Designing a minibinder against MutT

The target is the bacterial 8-oxo-dGTP pyrophosphatase MutT, of the NUDIX family.

Target sequence: MDVIERNVVRAVVLDQHDCVLLFHTRDPHYPELGTWWELPGGGIEPGETYREAVVRELAEETGIRITAEQVGTPSWRRRATFRYRGHRRINNEVVVLVRLPTAGPEVVGDSRVEFEDEDYFDHRWYPVAEVLASTEQFYPRQLPGLLGPFLAGEEIDEPYEEWS

Starting minibinder sequence: MSRRSRSSRSESLQAALEVLRRFRAERRQRPLSEEEIASYRNEALAELAIFAAENRNSPEGTRSAALLFRVLSALFDAALRRFFEEEEQ

In silico complex, binder last:
């Protein structure tokens, strides 16, 4: 089985009501993982900065239009491994803050590519207070414990996560 | 190689987040009384007040402190409201 290493951005998209955007998802190839709430994001393309990748991914996944200046510096870095569609993936992820000056809009990313629609159940503007208190499953797995330090502006170098 | 220390964090912020961690762990094990929840709330917010004072001359620190005050207040307020729904005899 080949190992595919990717550079990935994740966005903590914070609205004016202290809610963050999360997607409820699953992997139909590995149903034993159950379901989880995941940060939006995706691979950084060749020649693309992390800010450009966040702008592109949010537009594609959510329809939310932001400028590169609205993307924070990456203060949370992590490395994770998991199985995906018969391959081993290693993600080198940077997590950035995006502050919206408004309430979180309706997400219009229901037009996502067809195979991603099978993974996606729903989205939620999830109150940060509920994330911090939650016992649900998240990706990153440690989101409930690390979101507070991240929002406080701390530098986070997360240990290697074997998510699956 | 020049590196910023990964252990370099505000002591008061770390204390507040540690209070939250203890609250989460204990609540997972057993129902907490109203007094216990209020005690965790008071302890966490007191540490955040110290963090806010330490960061009064930092716009980003002030914004972070304000956000965390709102978020932790909402968390503990929700826990106190659910007290009657989850602990009702």
């Amino acid at each position: 089985m080949d190992v595919i290493e990717r550079n990935v951005v994740r966005a903590v998209v914070l609205d004016q009501h202290d809610c963050v955007l999360l997607f409820h998802t699953r992997d139909p190839h590995y149903p034993e993982l159950g379901t989880w709430w995941e940060l939006p994001g995706g691979g950084i393309e060749p020649g693309e900065t992390y800010r450009e990748a966040v702008v592109r991914e949010l537009a594609e996944e959510t329809g939310i239009r932001i400028t590169a200046e609205q993307v924070g510096t990456p203060s949370w870095r992590r490395r994770a491994t998991f199985r995906y569609r018969g391959h081993r993936r290693i993600n080198n992820e940077v997590v950035v803050l995006v502050r919206l000056p408004t309430a979180g809009p309706e997400v219009v990313g229901d037009s996502r590519v067809e195979f991603e629609d099978e993974d996606y159940f729903d989205h939620r503007w999830y109150p940060v207070a509920e994330v911090l208190a939650s016992t649900e499953q998240f990706y990153p797995r440690q989101l409930p414990g690390l979101l507070g330090p991240f929002l406080a502006g701390e530098e986070i170098d997360e240990p290697y996560e074997e998510w699956s | 190689m020049s590196r910023r220390s990964r252990s370099s964090r505000s002591e008061s912020l770390q204390a507040a987040l540690e209070v939250l961690r203890r609250f989460r762990a204990e609540r997972r094990q057993r129902p907490l009384s109203e007094e216990e929840i209020a005690s965790y709330r008071n302890e966490a917010l007191a540490e955040l007040a110290i963090f806010a004072a330490e960061n009064r001359n930092s716009p980003e620190g002030t914004r972070s402190a304000a956000l965390l005050f709102r978020v932790l207040s909402a968390l503990f307020d929700a826990a106190l409201r659910r007290f009657f729904e989850e602990e009702e005899q």

Every structure and binding outcome described here is a computational prediction rather than a measurement.

The first design applies R28G to the starting binder, which serves as the template, meaning the best design so far. R28, in the binder's first helix, only grazes target T135. Does R28G reduce affinity?

Prediction: Yes, it reduces it greatly. The binder has no reliable position on the target, and the template stays. Such a faint contact hardly explains the loss; more likely, flexible glycine destabilizes the helix.

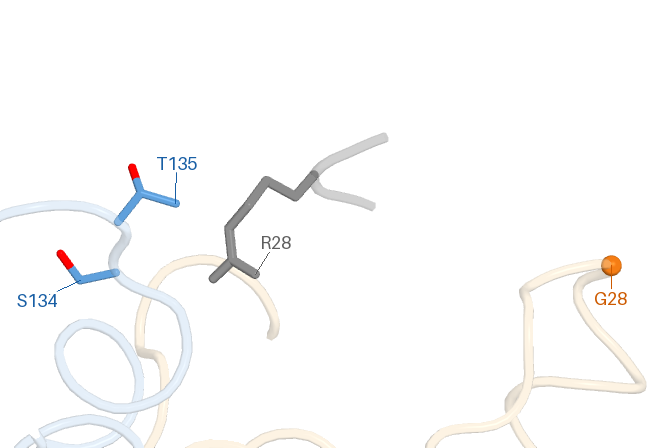
R28G overlaid on the template's pose near target S134 and T135, with the old side chain gray, the new residue orange and target residues blue. These views use one predicted model apiece and draw its polar contacts as dashes; the text goes by what most predictions agree on, which may be fewer bonds.

Binder L13, also in the first helix, rests against target A152 and E154. Does L13Y make binding tighter, looser or the same?

Prediction: Much looser. No convincing complex forms, so leucine stays. The tyrosine ring may be too bulky for the space beside target A152.

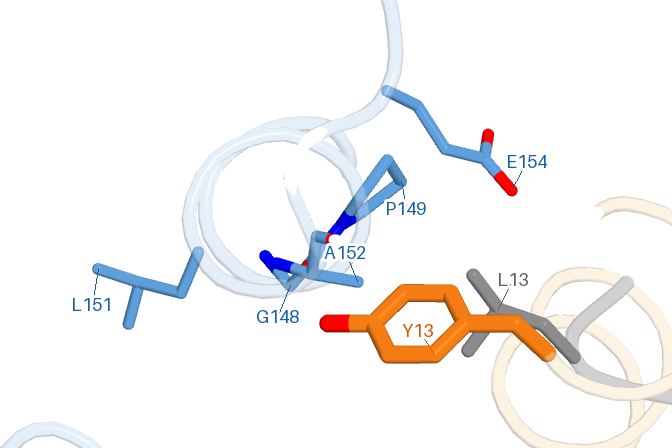
L13Y overlaid on the template's pose, near target P149, A152 and E154.

Binder R9 sits in a loop and touches target E154. Would the charge reversal R9E outcompete the template?

Prediction: No, it would plausibly lose by a wide margin. Its placement becomes uncertain, and it is dropped. The new carboxylate may be repelled by target E154 and E155.

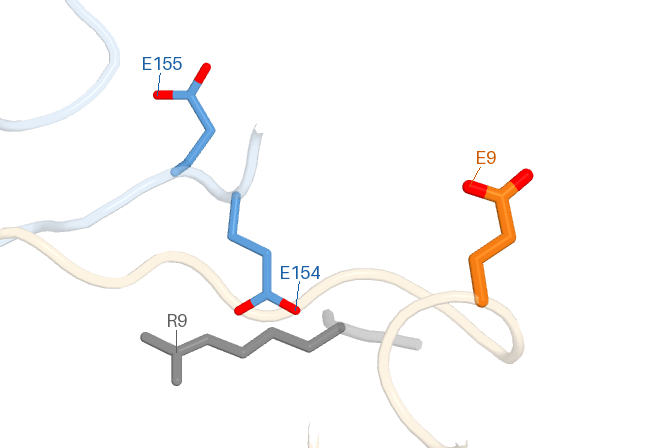
R9E overlaid on the template's pose, beside target E154 and E155.

The next design pairs L20M with R70F. Binder L20, in the first helix, leans on target L132, while R70, in the third, forms a salt bridge with target D18. Is the pair expected to increase affinity?

Prediction: No, a large decrease is expected. There is no dependable bound arrangement, and neither replacement is kept. Phenylalanine cannot form the salt bridge, and flexible methionine may fit less snugly than leucine, but their effects cannot be separated.

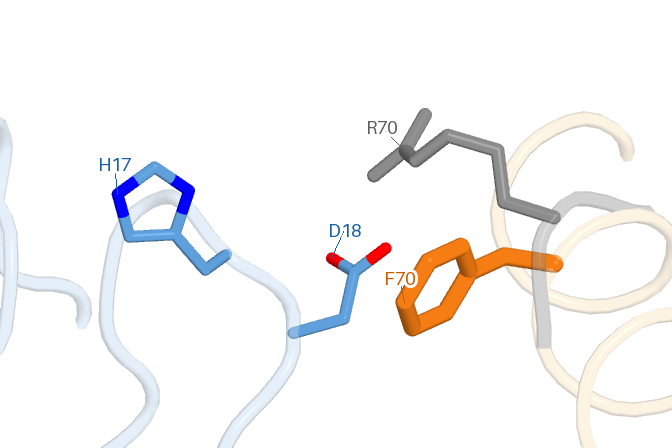
R70F overlaid on the template's pose, beside target H17 and D18.

Binder L13 meets target A152 and E154, and binder L68 reaches the same alanine from the third helix. Would L13R with L68Y hurt the binder's grip?

Prediction: Yes, it would weaken binding severely. The design finds no clear docking position and is set aside. Either larger, more polar side chain could spoil the hydrophobic packing around target A152.

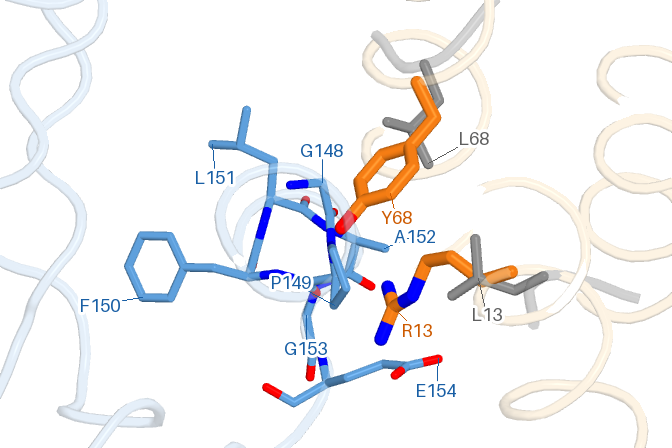
L13R and L68Y overlaid on the template's pose, along target G148 to E154.

In the first helix, binder L17 lies over target G148 and P149. In the third, binder R63 touches target R99, bringing like charges close. With L17Y and R63I, is binding tightened or loosened?

Prediction: Loosened considerably, by the look of it. The complex is poorly defined, and the template stands. Removing a repulsion could help in principle, but tyrosine may crowd the target helix, or isoleucine may lose useful packing.

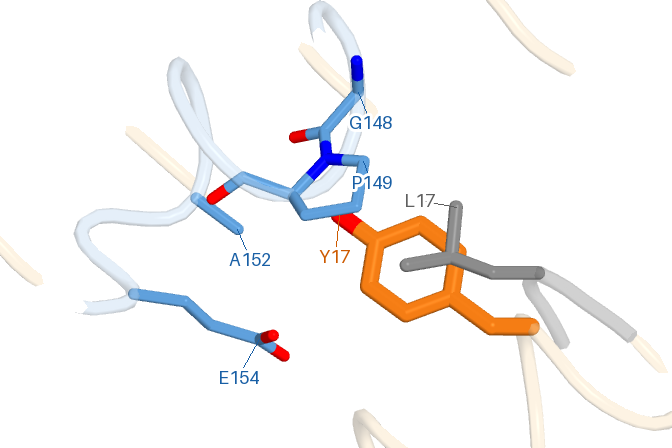
L17Y with target G148, P149, A152 and E154.

R70K changes the binder arginine that pairs with target D18 into another positive residue. Does it reduce affinity?

Prediction: Yes, sharply. The binder cannot be placed with confidence, so arginine stays. Charge alone seems insufficient: arginine's reach and its flat, hydrogen-bonding guanidinium group may suit this aspartate better.

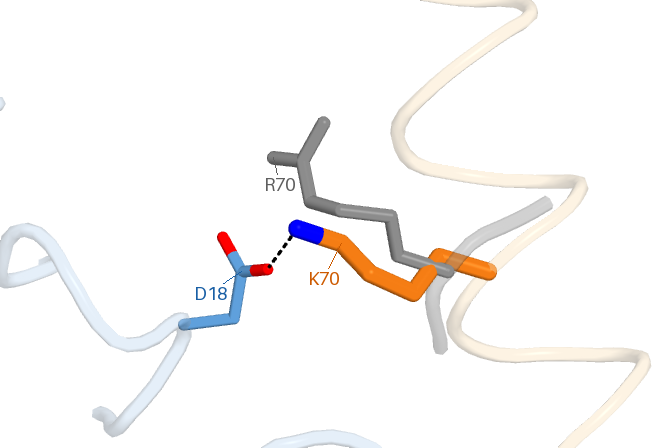
R70K beside target D18.

In the loop before the first helix, binder R9 contacts target E154 and binder S10 just brushes it. What is the verdict on R9L with S10E: tighter, looser or the same?

Prediction: Far looser. No trustworthy binding mode emerges, and both are discarded. Like R9E, this pair makes the loop more negative near acidic target residues, though either replacement could be responsible.

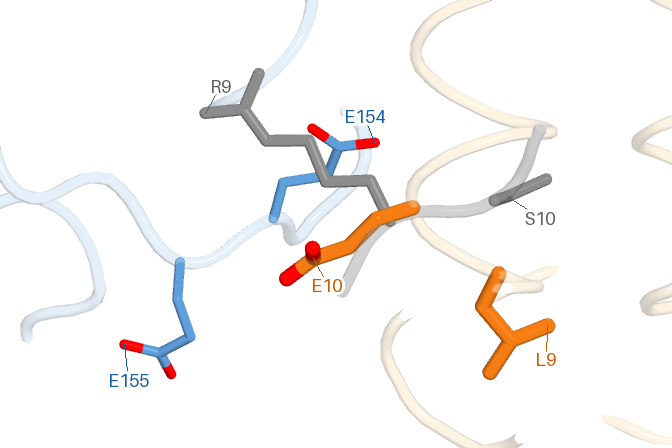
R9L and S10E overlaid on the template's pose, near target E154 and E155.

R28A returns to the binder's first-helix arginine that skims target T135. Would this design outcompete the template?

Prediction: Yes, plausibly it would, and it becomes the template. A28 makes no lasting contact with the target, so its contacts do not explain the gain. The arginine is evidently dispensable, and alanine's strong preference for helices may account for the contrast with glycine.

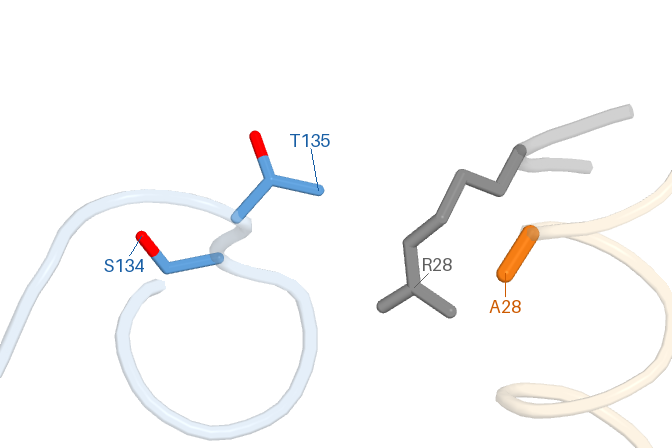
R28A near target S134 and T135.

In the new template's third helix, L72 lightly touches target L132, and L75 sits against target L132 and A133. Are L72E and L75V together expected to increase affinity?

Prediction: No, a steep decrease is expected. The binder has no settled orientation on the target, and both leucines stay. Glutamate puts a charge near a hydrophobic patch, while valine is shorter and less suited to helices; either could be costly.

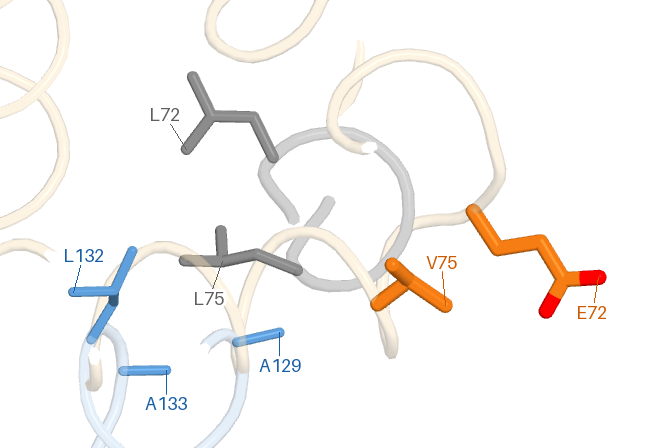
L75V and L72E overlaid on the template's pose, near target A129, L132 and A133.

Binder S10, in the loop, now has no consistent target contact, and S64, in the third helix, only grazes target L151 and A152. Would S10N with S64K hurt the binder's grip?

Prediction: No, it would improve it greatly, and both join R28A in the template. N10 still has no steady partner, while K64 lies against target A152 and hydrogen-bonds to its backbone. Elsewhere, binder L17 gains contact with target A152 and E154, binder R24 gains a hydrogen bond to the backbone of target P144, and binder V71 loses its packing against target A129 and L132. Lysine's reach may help reseat the binder, but neither replacement is tested alone, so the credit cannot be assigned.

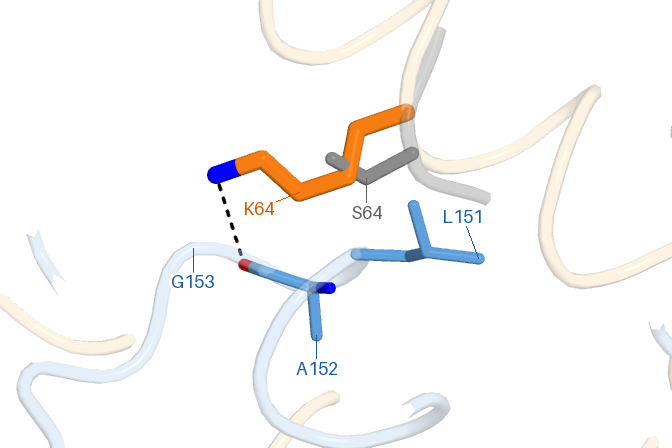
S64K with target L151, A152 and G153.

Binder L17 now nestles against target P149, A152 and E154, while binder L72 still skims target L132. With L17T and L72H, is binding tightened or loosened?

Prediction: Markedly loosened, it appears. No reliable complex results, and the pair is dropped. Threonine may be too short to cover leucine's patch, and histidine may disturb hydrophobic packing around position 72.

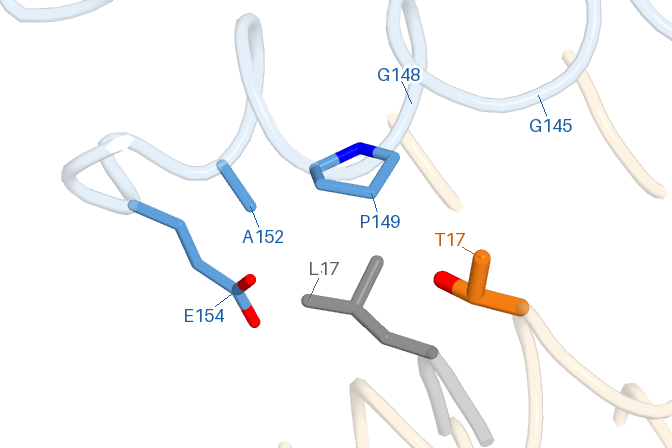
L17T near target G148, P149, A152 and E154.

From the first helix, binder R24 hydrogen-bonds to the backbone of target L132 and P144 and also rests on that proline. Binder L72 has only its glancing contact with target L132. Does R24Q with L72I reduce affinity?

Prediction: Yes, substantially, so the template holds. Q24 keeps the bond to target L132 but loses P144, I72 has no stable target contact, and binder V71 comes away from target D18. Glutamine is probably too short to bridge both backbone sites, although isoleucine may share the blame.

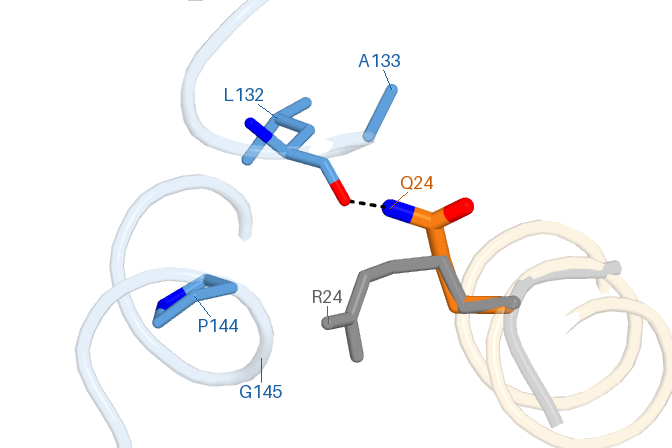
R24Q with target L132, A133, P144 and G145.

In the current template, L13 presses on target A152. Is binding with its isomer, L13I, tighter, looser or the same?

Prediction: Looser, and leucine is retained. I13 still meets target A152, so the contacts leave the decline unexplained. Branching closer to the backbone may fit less well; together with the tyrosine result, this suggests that shape matters here.

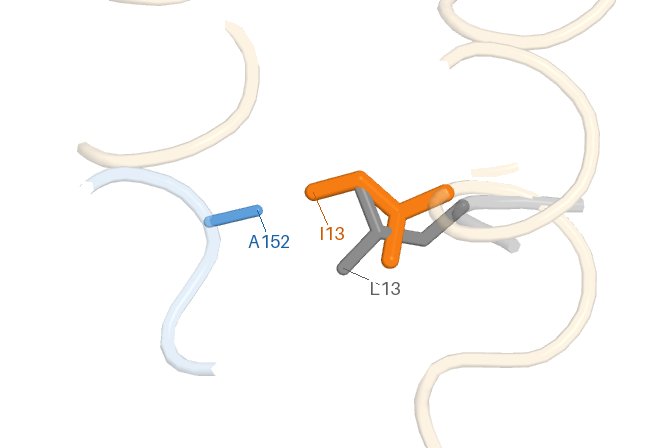
L13I against target A152.

Binder K64 touches target A152 and donates a hydrogen bond to its backbone. Would K64R outcompete the template?

Prediction: Plausibly not; they look evenly matched, and lysine stays. R64 keeps the packing against target A152 without the hydrogen bond. That bond therefore seems optional, at least when another long, positive side chain fills the position.

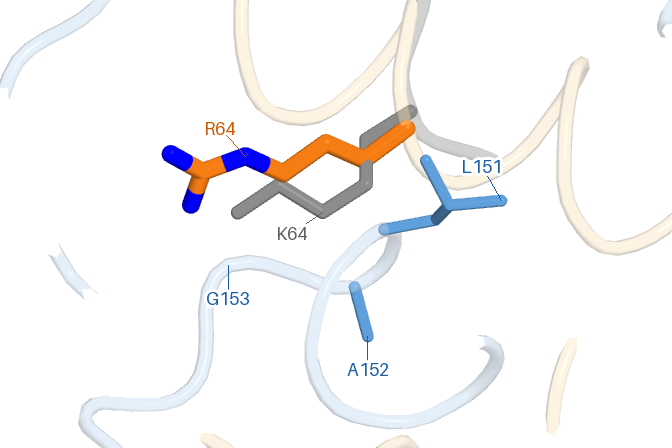
K64R with target L151, A152 and G153.

Binder R70 still forms its salt bridge with target D18. Is R70Q expected to increase affinity?

Prediction: No, a major decrease is expected. The bound position becomes doubtful, and the replacement is rejected. Glutamine can donate hydrogen bonds but is shorter and neutral. Taken with R70K, this suggests that the site favors both arginine's charge and its geometry.

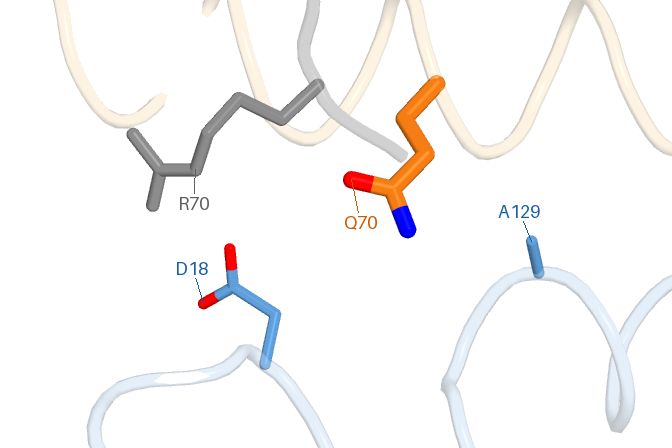
R70Q near target D18 and A129.

Binder L20 makes a hydrophobic contact from the first helix to target L132. Would L20Y hurt the binder's grip?

Prediction: Yes, it would weaken binding a great deal, so leucine remains. Y20 keeps the contact with target L132 and hydrogen-bonds to the backbone of target P144. Binder R24 loses its own bond to that backbone and now touches target G145, while binder R21 gains a salt bridge with target E154. Tyrosine may be displacing R24 from a more valuable interaction, a cost the new contacts do not repay.

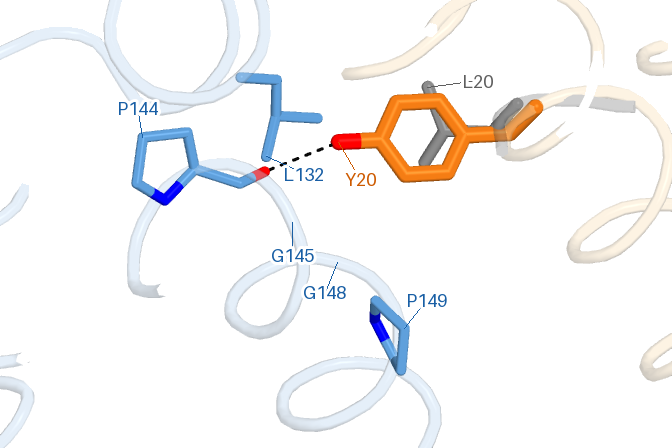
L20Y among target L132, P144, G145, G148 and P149.

The best design overall carries S10N, R28A and S64K. It is predicted to bind far better than the starting binder, with a confidently modelled interface.

Final sequence: MSRRSRSSRNESLQAALEVLRRFRAERAQRPLSEEEIASYRNEALAELAIFAAENRNSPEGTRKAALLFRVLSALFDAALRRFFEEEEQ

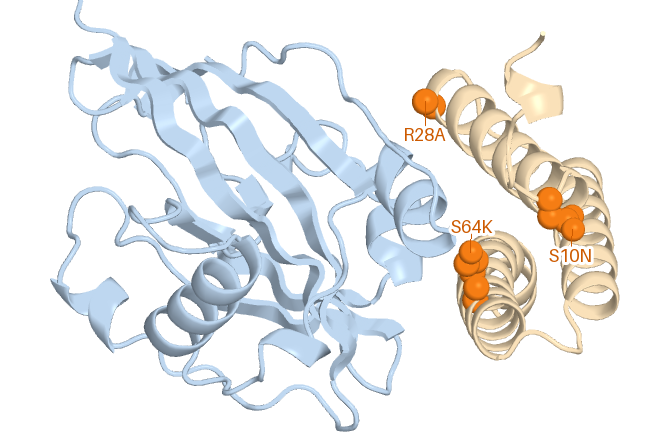
The final complex, with the target pale blue, the binder pale orange and the side chains changed by S10N, R28A and S64K as orange spheres.

For this target, the predictions favor a leucine-rich face built from the binder's first and third helices. Binder L13, L17 and L68 gather around target A152, while binder L20 and L75 cover target L132. Binder L67 meets target L14, D18 and L151, and binder V71 meets target D18 and V128. Leucine is preferred in single replacements at positions 13 and 20; the evidence at 17, 68, 72 and 75 comes only from pairs.

Around that face, the predictions favor long, positive binder side chains: arginine at 70 for target D18, arginine at 24 for the backbone of target L132 and P144, and lysine or arginine at 64 against target A152. Binder R27, never varied, adds a hydrogen bond to the backbone of target A133, and its neighbor at 28 fares best as alanine. The predictions argue against glycine at 28, tyrosine at 13 or 20, shorter substitutes for R70, and extra negative charge in the binder loop near target E154.